# Interface mutations in a minibinder designed against a DUF504 protein

The starting design was a helical minibinder of 63 residues, modelled against a DUF504 domain-containing protein from Flavobacteriia.

Target sequence: MDTTNFVQIEKEEVAGLHFPKEEVLEDTDLIAIRKADVNRAISLGNLEHYKVKIYFADDSGEKVVHTTIWAVTDVAIVLKQHVLIPTHRIIKLEI

Starting binder sequence: NDQESPQERLFSDDQREFLRKMRKKMRGLLKKARGGDEDAREKLELYQEVKRMIFQRLLAAAQ

Folding the sequences together gives this model.
């Protein structure tokens, strides 16, 4: 997957984004890979000490944030300032 | 529930602060949702599910 055209934004900008209800990925293999990466992130439990890249899409296009993660669940990633990115909008998680 | 539960005494200060800030964010979303903001209503549902999951993990880890 080519992620070079994703627009980099800061985590503070995520709070104003609108996320469609639709699953962003069409490829079931990519959905399974995302699920595995999310589950691995949940089990690691110490993501506040280093930055990760979260590739996602809101209603305006493909974006990436490079930031620490406060918590991960199977339905959302929680960033600092209590901003959530729903997992069905995550394209790729680079831990 | 909008109030800190007695079980949260088992959590660290950082964990308690997280839950308090989650409740504050959810109060803001609830106000907007009651005013007809559908995006806020959808966000509130997500926040509620996430808070429940995190609370259960913190409670399990404290035991």
């Amino acid at each position: 997957m080519d992620t070079t055209n994703f627009v980099q934004i800061e985590k503070e900008e995520v709070a104003g984004l609108h996320f469609p209800k639709e699953e962003v990925l069409e490829d079931t293999d990519l959905i399974a890979i995302r699920k595995a990466d999310v589950n691995r992130a949940i089990s690691l439990g110490n993501l506040e000490h280093y930055k990760v890249k979260i590739y996602f899409a809101d209603d305006s296009g493909e974006k990436v944030v490079h930031t620490t993660i406060w918590a991960v669940t199977d339905v959302a990633i929680v960033l600092k300032q209590h901003v959530l990115i729903p997992t069905h909008r995550i394209i790729k998680l680079e831990i | 529930n909008d109030q800190e539960s007695p079980q949260e005494r088992l959590f660290s200060d950082d964990q308690r602060e997280f839950l308090r800030k989650m409740r504050k964010k959810m109060r803001g979303l609830l106000k907007k949702a009651r005013g007809g903001d559908e995006d806020a209503r959808e966000k509130l549902e997500l926040y509620q599910e996430v808070k429940r999951m995190i609370f259960q993990r913190l409670l399990a880890a404290a035991q």

Binder helix 2 lay against target Trp70, Val78 and His82. Helix 3 crossed a largely nonpolar surface around target Val75 and Leu84, reaching the loop at His18 on one side and the strand at Val72 on the other. All structures were computed rather than measured, so every effect on binding is a prediction. Each variant was compared with the template, the best design up to that point.

## The nonpolar centre and the His18 loop

The first variant changed binder Leu46 to Gly, removing a helix 3 side chain nestled among target Val75, Ala76, Leu84 and Pro86. The predicted effect was strongly negative, and the binder could no longer be placed reliably. Glycine probably left this hydrophobic patch uncovered and may also have loosened the helix.

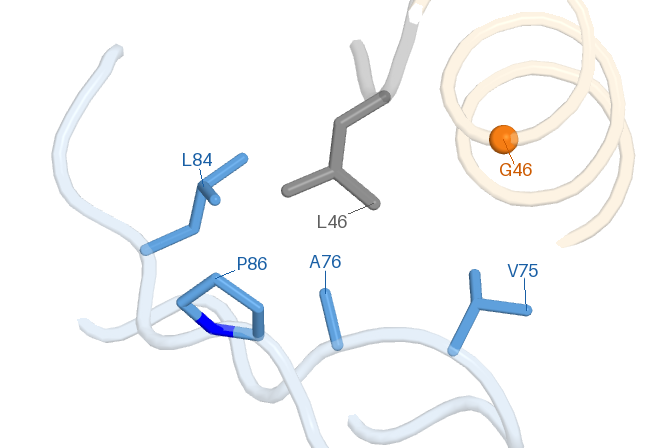
Leu46 to Gly beside target Val75, Ala76, Leu84 and Pro86, with the old side chain in gray, the new residue in orange and target residues in blue. The close-ups each come from a single predicted structure, whose polar contacts are dashed; only those that persist from model to model count as bonds in the text.

On binder helix 2, Phe18 to Leu replaced a ring that rested against target Trp70, Val78 and His82. This had a large negative predicted effect. No dependable binding geometry emerged, perhaps because the shorter, branched leucine could not reach across the site.

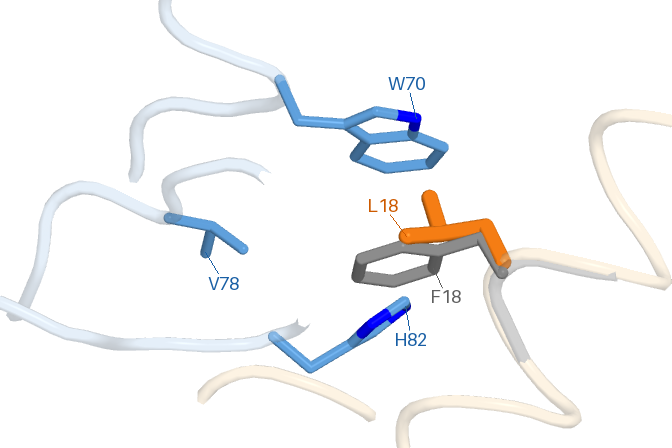
Phe18 to Leu, overlaid on the earlier pose, with target Trp70, Val78 and His82.

Binder Asp39 to Asn altered a helix 3 residue that touched target His18 and hydrogen-bonded to it. The predicted effect was positive, and the variant became the template. Asparagine made the same contacts, so these did not explain the gain; removal of the negative charge may have contributed.

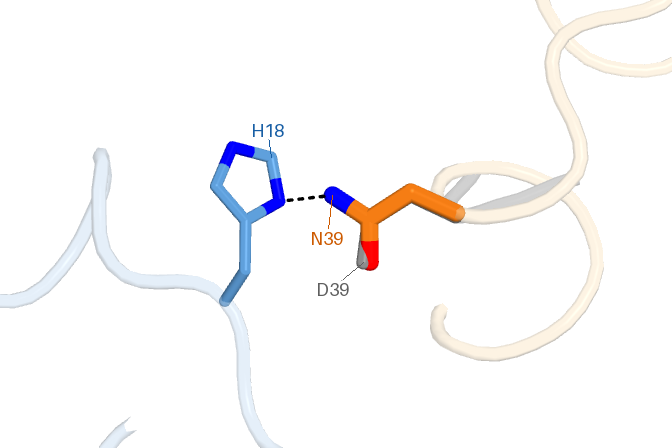
Asp39 to Asn beside target His18.

The next variant combined Leu46 to Ile, Tyr47 to Val, Glu49 to Phe and Met53 to Arg on binder helix 3. Leu46 had covered the hydrophobic patch, while Tyr47 had touched target His82 and Leu84 and hydrogen-bonded to the His82 backbone. Glu49 and Met53 had both met target Val75, and Met53 also Thr73. Together, their predicted effect was strongly negative, with no trustworthy placement of the binder. Central packing was plausibly disrupted, but no single mutation could be blamed.

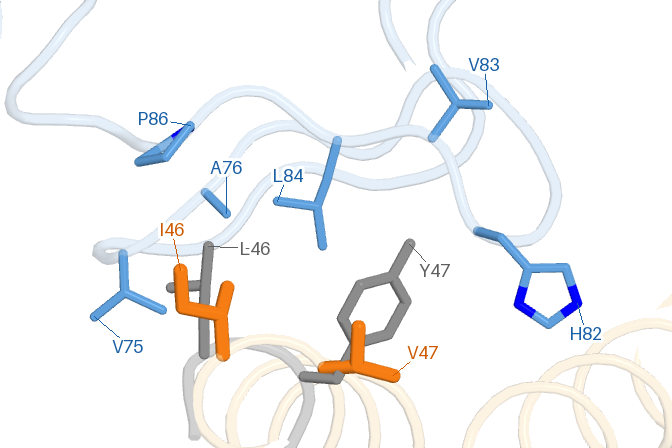
Leu46 to Ile and Tyr47 to Val, with target Val75, Ala76, His82, Val83, Leu84 and Pro86.

## Around target His82

Binder Lys21 to Gly removed a helix 2 side chain that leaned on target His82. The mutation was carried forward, its predicted effect being positive. Glycine only grazed the histidine. Although it usually destabilizes helices, here it may have given helix 2 room to settle against the target.

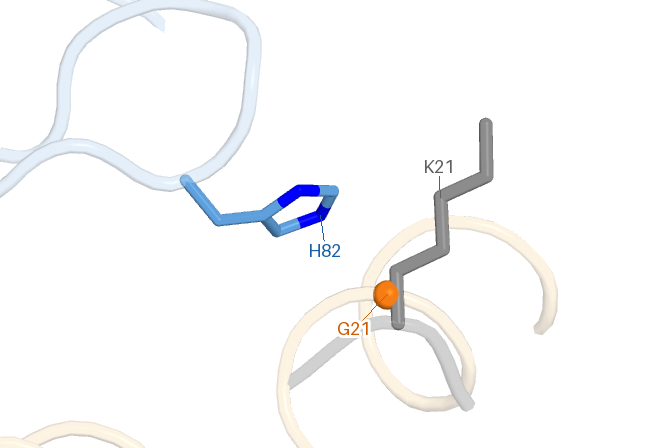
Binder Lys21 to Gly beside target His82.

At the same binder position, Gly21 to Asp put a carboxylate where there had been only faint contact with target His82. The predicted effect was sharply negative. Aspartate pressed against the histidine, while binder Lys25 lost its contact there, suggesting that crowding had displaced the helix. Binder Arg41 moved away from the similarly charged target Lys21, evidently without compensating.

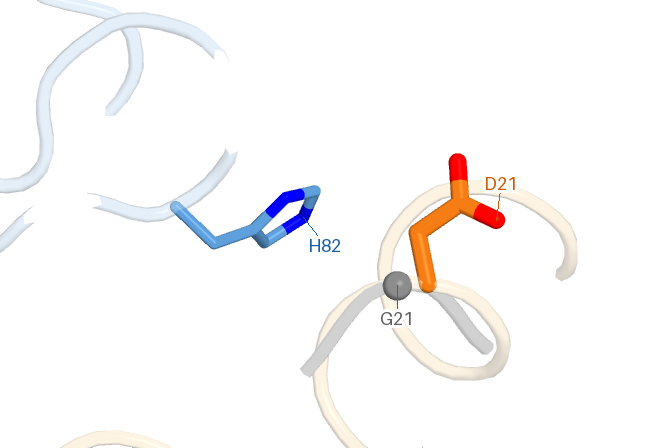
Gly21 to Asp beside target His82.

## The edge from Val72 to Asp74

Binder Arg57 to Met replaced a helix 3 side chain that hydrogen-bonded to the backbone of target Val72. A large negative predicted effect followed. Methionine lay against target Val75, Ala76, Leu84 and Pro86, the patch occupied by binder Leu46 in the template. Binder Lys25 lost contact with target His82, Glu42 its salt bridge to target Lys21, and Lys43 its bond to the target Leu17 backbone. The binder had apparently shifted, suggesting that arginine helped fix its register.

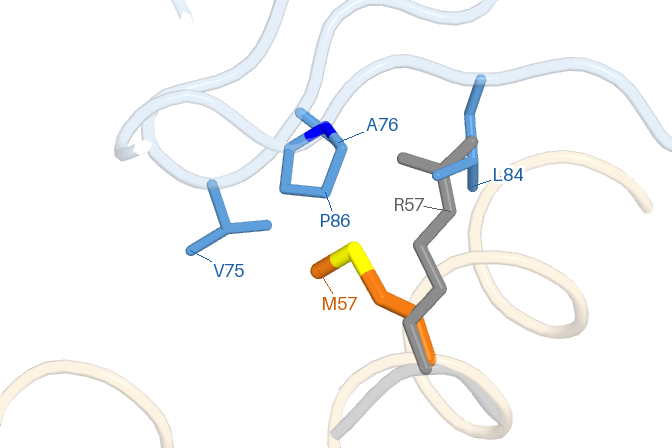
Arg57 to Met, with the old binder overlaid on the new pose, beside target Val75, Ala76, Leu84 and Pro86.

Another variant carried binder Ser5 to Ala in a loop, with Met53 to Gln, Gln56 to Glu and Leu58 to Tyr on helix 3. Only Met53 had made steady contact, with target Thr73 and Val75. The combined predicted effect was positive, and all four mutations entered the template. Gln53 stayed against Thr73 and hydrogen-bonded to target Asp74, while binder Phe18 gained contact with target Ala71. The other mutated residues still made no lasting contact. An amide may suit this polar edge, although its contribution was not isolated.

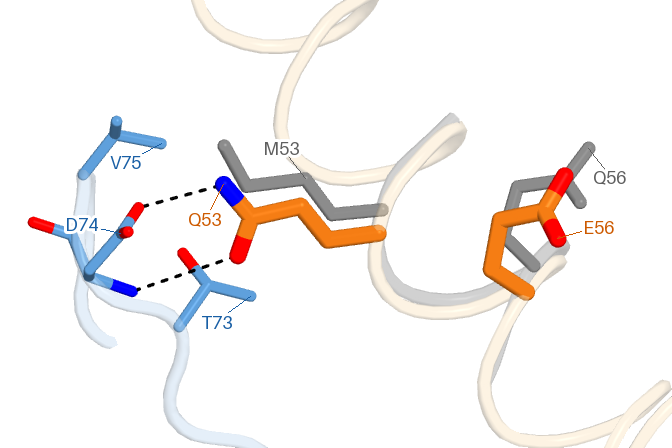
Met53 to Gln and Gln56 to Glu, with target Thr73, Asp74 and Val75.

## The strand face from Trp70 to Leu84

Binder Phe18 to Met exchanged the ring touching target Trp70, Ala71, Val78 and His82 for a flexible chain. The predicted effect was neutral, and phenylalanine was retained. Methionine preserved the Trp70 contact and a hydrogen bond from its own backbone to His82. Binder Met22 now reached target Val78 and binder Val50 reached Leu84, although Gln53 lost its bond to target Asp74. A long, unbranched nonpolar chain seemed able to stand in for the ring, with help from its neighbours.

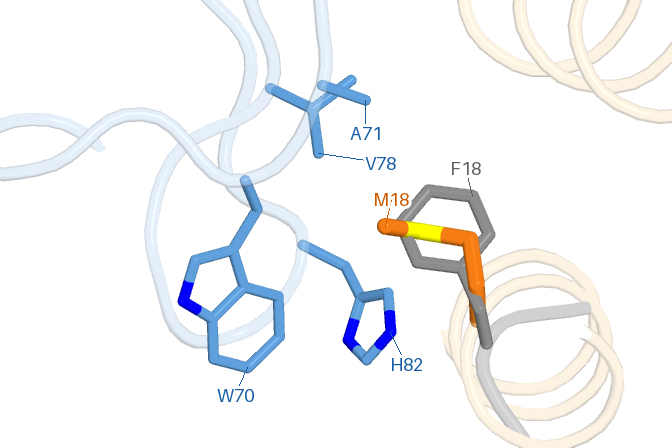
Phe18 to Met among target Trp70, Ala71, Val78 and His82.

Val50 to Tyr enlarged a binder helix 3 residue that lightly brushed target Thr73, Val75, Ala76, Val78 and Leu84. Its predicted effect was strongly negative, and the arrangement of the complex became uncertain. The space above these residues was probably too shallow for an aromatic ring.

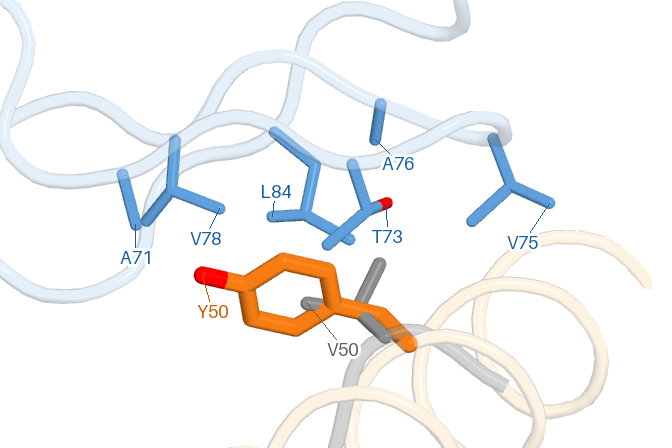
Val50 to Tyr with target Ala71, Thr73, Val75, Ala76, Val78 and Leu84.

Binder Gly21 to Gln, Asn39 to Asp, Lys51 to Tyr and Gln53 to Met were introduced together. Gly21 had skimmed target His82, Asn39 had bonded to target His18, and Gln53 had engaged target Thr73 and Asp74; Lys51 had no steady partner. The predicted effect of the set was heavily negative. Gln21 lay against His82, Asp39 kept the His18 contacts, Met53 touched target Val75, and Tyr51 remained free. Binder Phe18 lost target Ala71 and its backbone bond to His82, and binder Lys25 also left His82. The variant undid changes from earlier favorable variants, which may explain the loss, but their shares could not be separated.

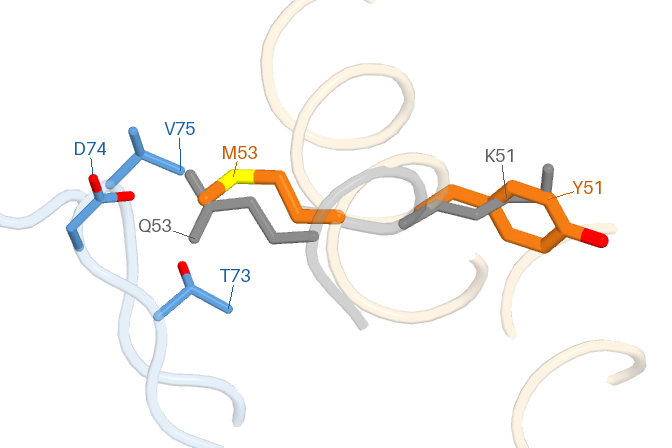
Gln53 to Met and Lys51 to Tyr, with target Thr73, Asp74 and Val75.

Binder Val50 to Lys placed a long, charged chain where valine had loosely faced the surface around target Val75, Val78 and Leu84. The predicted effect was negative and large. No reliable docking was obtained, possibly because lysine both crowded the site and buried a charge among nonpolar groups.

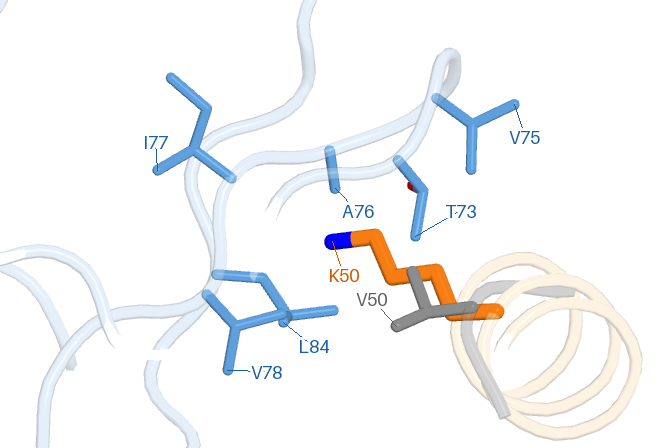
Val50 to Lys, overlaid on the earlier pose, with target Thr73, Val75, Ala76, Ile77, Val78 and Leu84.

Binder Phe18 to Gln substituted an amide for the ring spanning target Trp70, Ala71, Val78 and His82. This produced a strongly negative predicted effect. Glutamine touched only Trp70, and binder Ile54 lost target Thr73, although Val50 gained target Leu84. Because the similarly sized methionine had been tolerated, polarity was the likely problem.

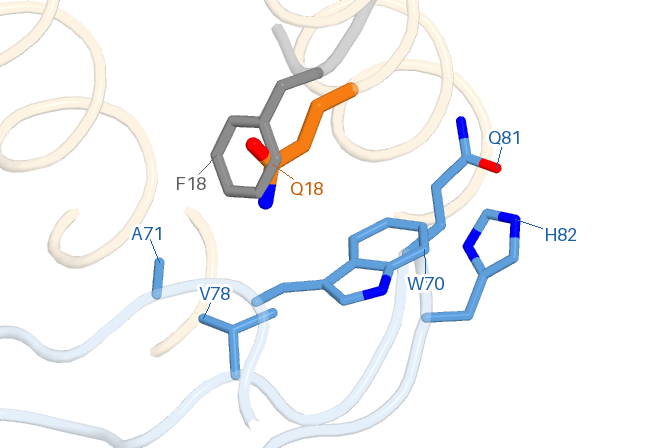
Phe18 to Gln with target Trp70, Ala71, Val78, Gln81 and His82.

## The target histidines

Binder Tyr47 to His changed the ring that touched target His82 and Leu84 and hydrogen-bonded to the His82 backbone. With an essentially neutral predicted effect, the template was unchanged. Histidine kept the hydrogen bond and the Leu84 contact but no longer packed against His82. The backbone of binder Met22 gained a bond to His82, and binder Arg41 drew away from target Lys21. A smaller ring able to donate a hydrogen bond appeared sufficient.

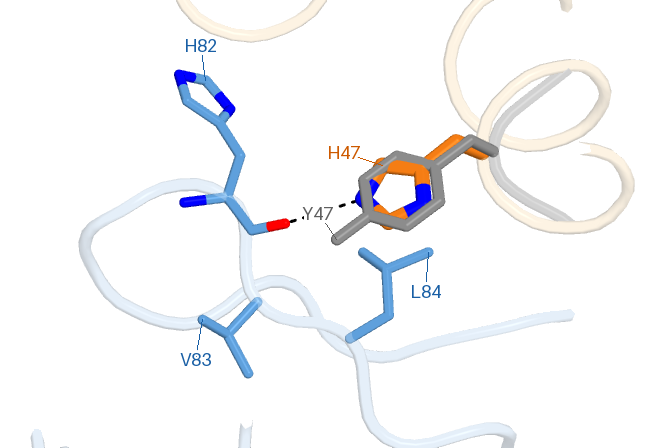
Tyr47 to His with target His82, Val83 and Leu84.

Binder Asn39 to Leu replaced the amide bonded to target His18 with a nonpolar group of similar size. The predicted effect was negligible, and asparagine stayed. Leucine touched His18 without a hydrogen bond. The bonds from binder Lys43 to target Leu17 and from binder Gln53 to target Asp74 also disappeared, as did the close approach of binder Arg41 to target Lys21. Being uncharged thus seemed to matter more here than bonding to His18.

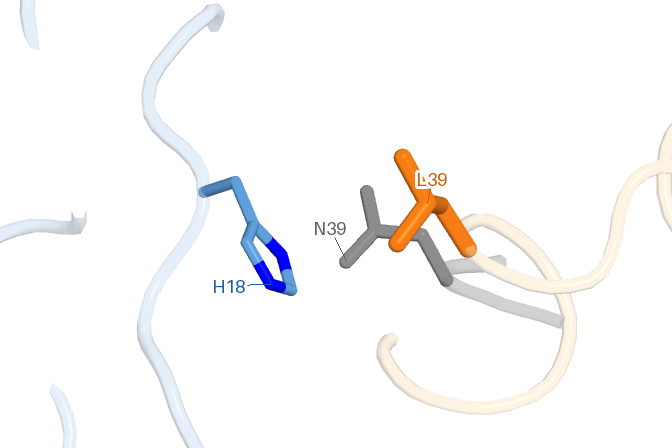
Asn39 to Leu beside target His18.

Binder Gly21 to His added a ring where glycine had scarcely met target His82. The predicted effect proved strongly negative. The two histidines made contact, but binder Phe18 lost target Ala71 and its backbone bond to His82, and binder Lys43 lost its bond to the target Ala15 backbone. As with aspartate, a new local contact seemed to come at the expense of the wider fit.

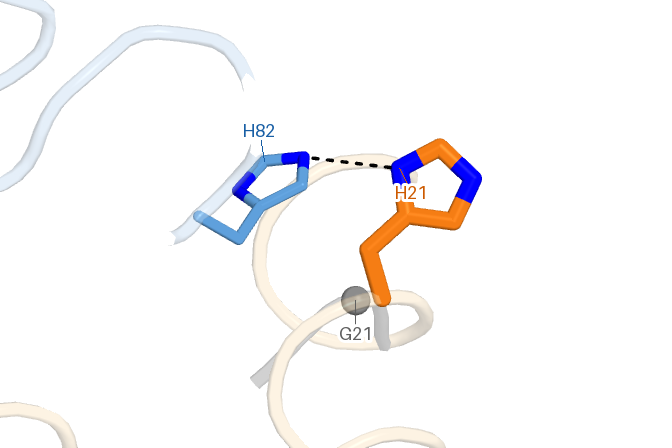
Gly21 to His beside target His82.

## The whole interface

The best design was the template carrying Ser5 to Ala, Lys21 to Gly, Asp39 to Asn, Met53 to Gln, Gln56 to Glu and Leu58 to Tyr. Relative to the start, the predicted effect was strongly positive, and the interface was modelled with confidence.

Final binder sequence: NDQEAPQERLFSDDQREFLRGMRKKMRGLLKKARGGDENAREKLELYQEVKRQIFERYLAAAQ

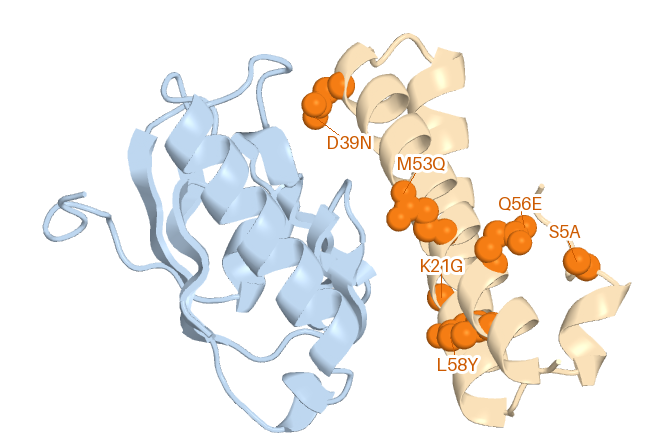
The final complex, with the target in pale blue, the binder in pale orange and side chains that differ from the start as orange spheres.

Overall, the predictions favored a nonpolar centre held in register by hydrogen bonds to the target backbone. At the centre, they favored Phe or Met at binder position 18 against target Trp70, Leu at 46 over target Val75, Ala76, Leu84 and Pro86, and a compact Val at 50. The backbone bonds ran from binder Lys43 to target Ala15 and Leu17, from Tyr or His at binder position 47 to target His82, and from binder Arg57 to target Val72.

Around this centre, the predictions favored Gly at binder position 21 and an uncharged residue at 39. Gln53 beside target Asp74 was supported only as part of a group of mutations. The changes they disfavored were Leu or Gln at 18, added bulk at 21, loss of the side chain at 46, large or charged residues at 50, and removal of the hydrogen-bonding side chain at 57.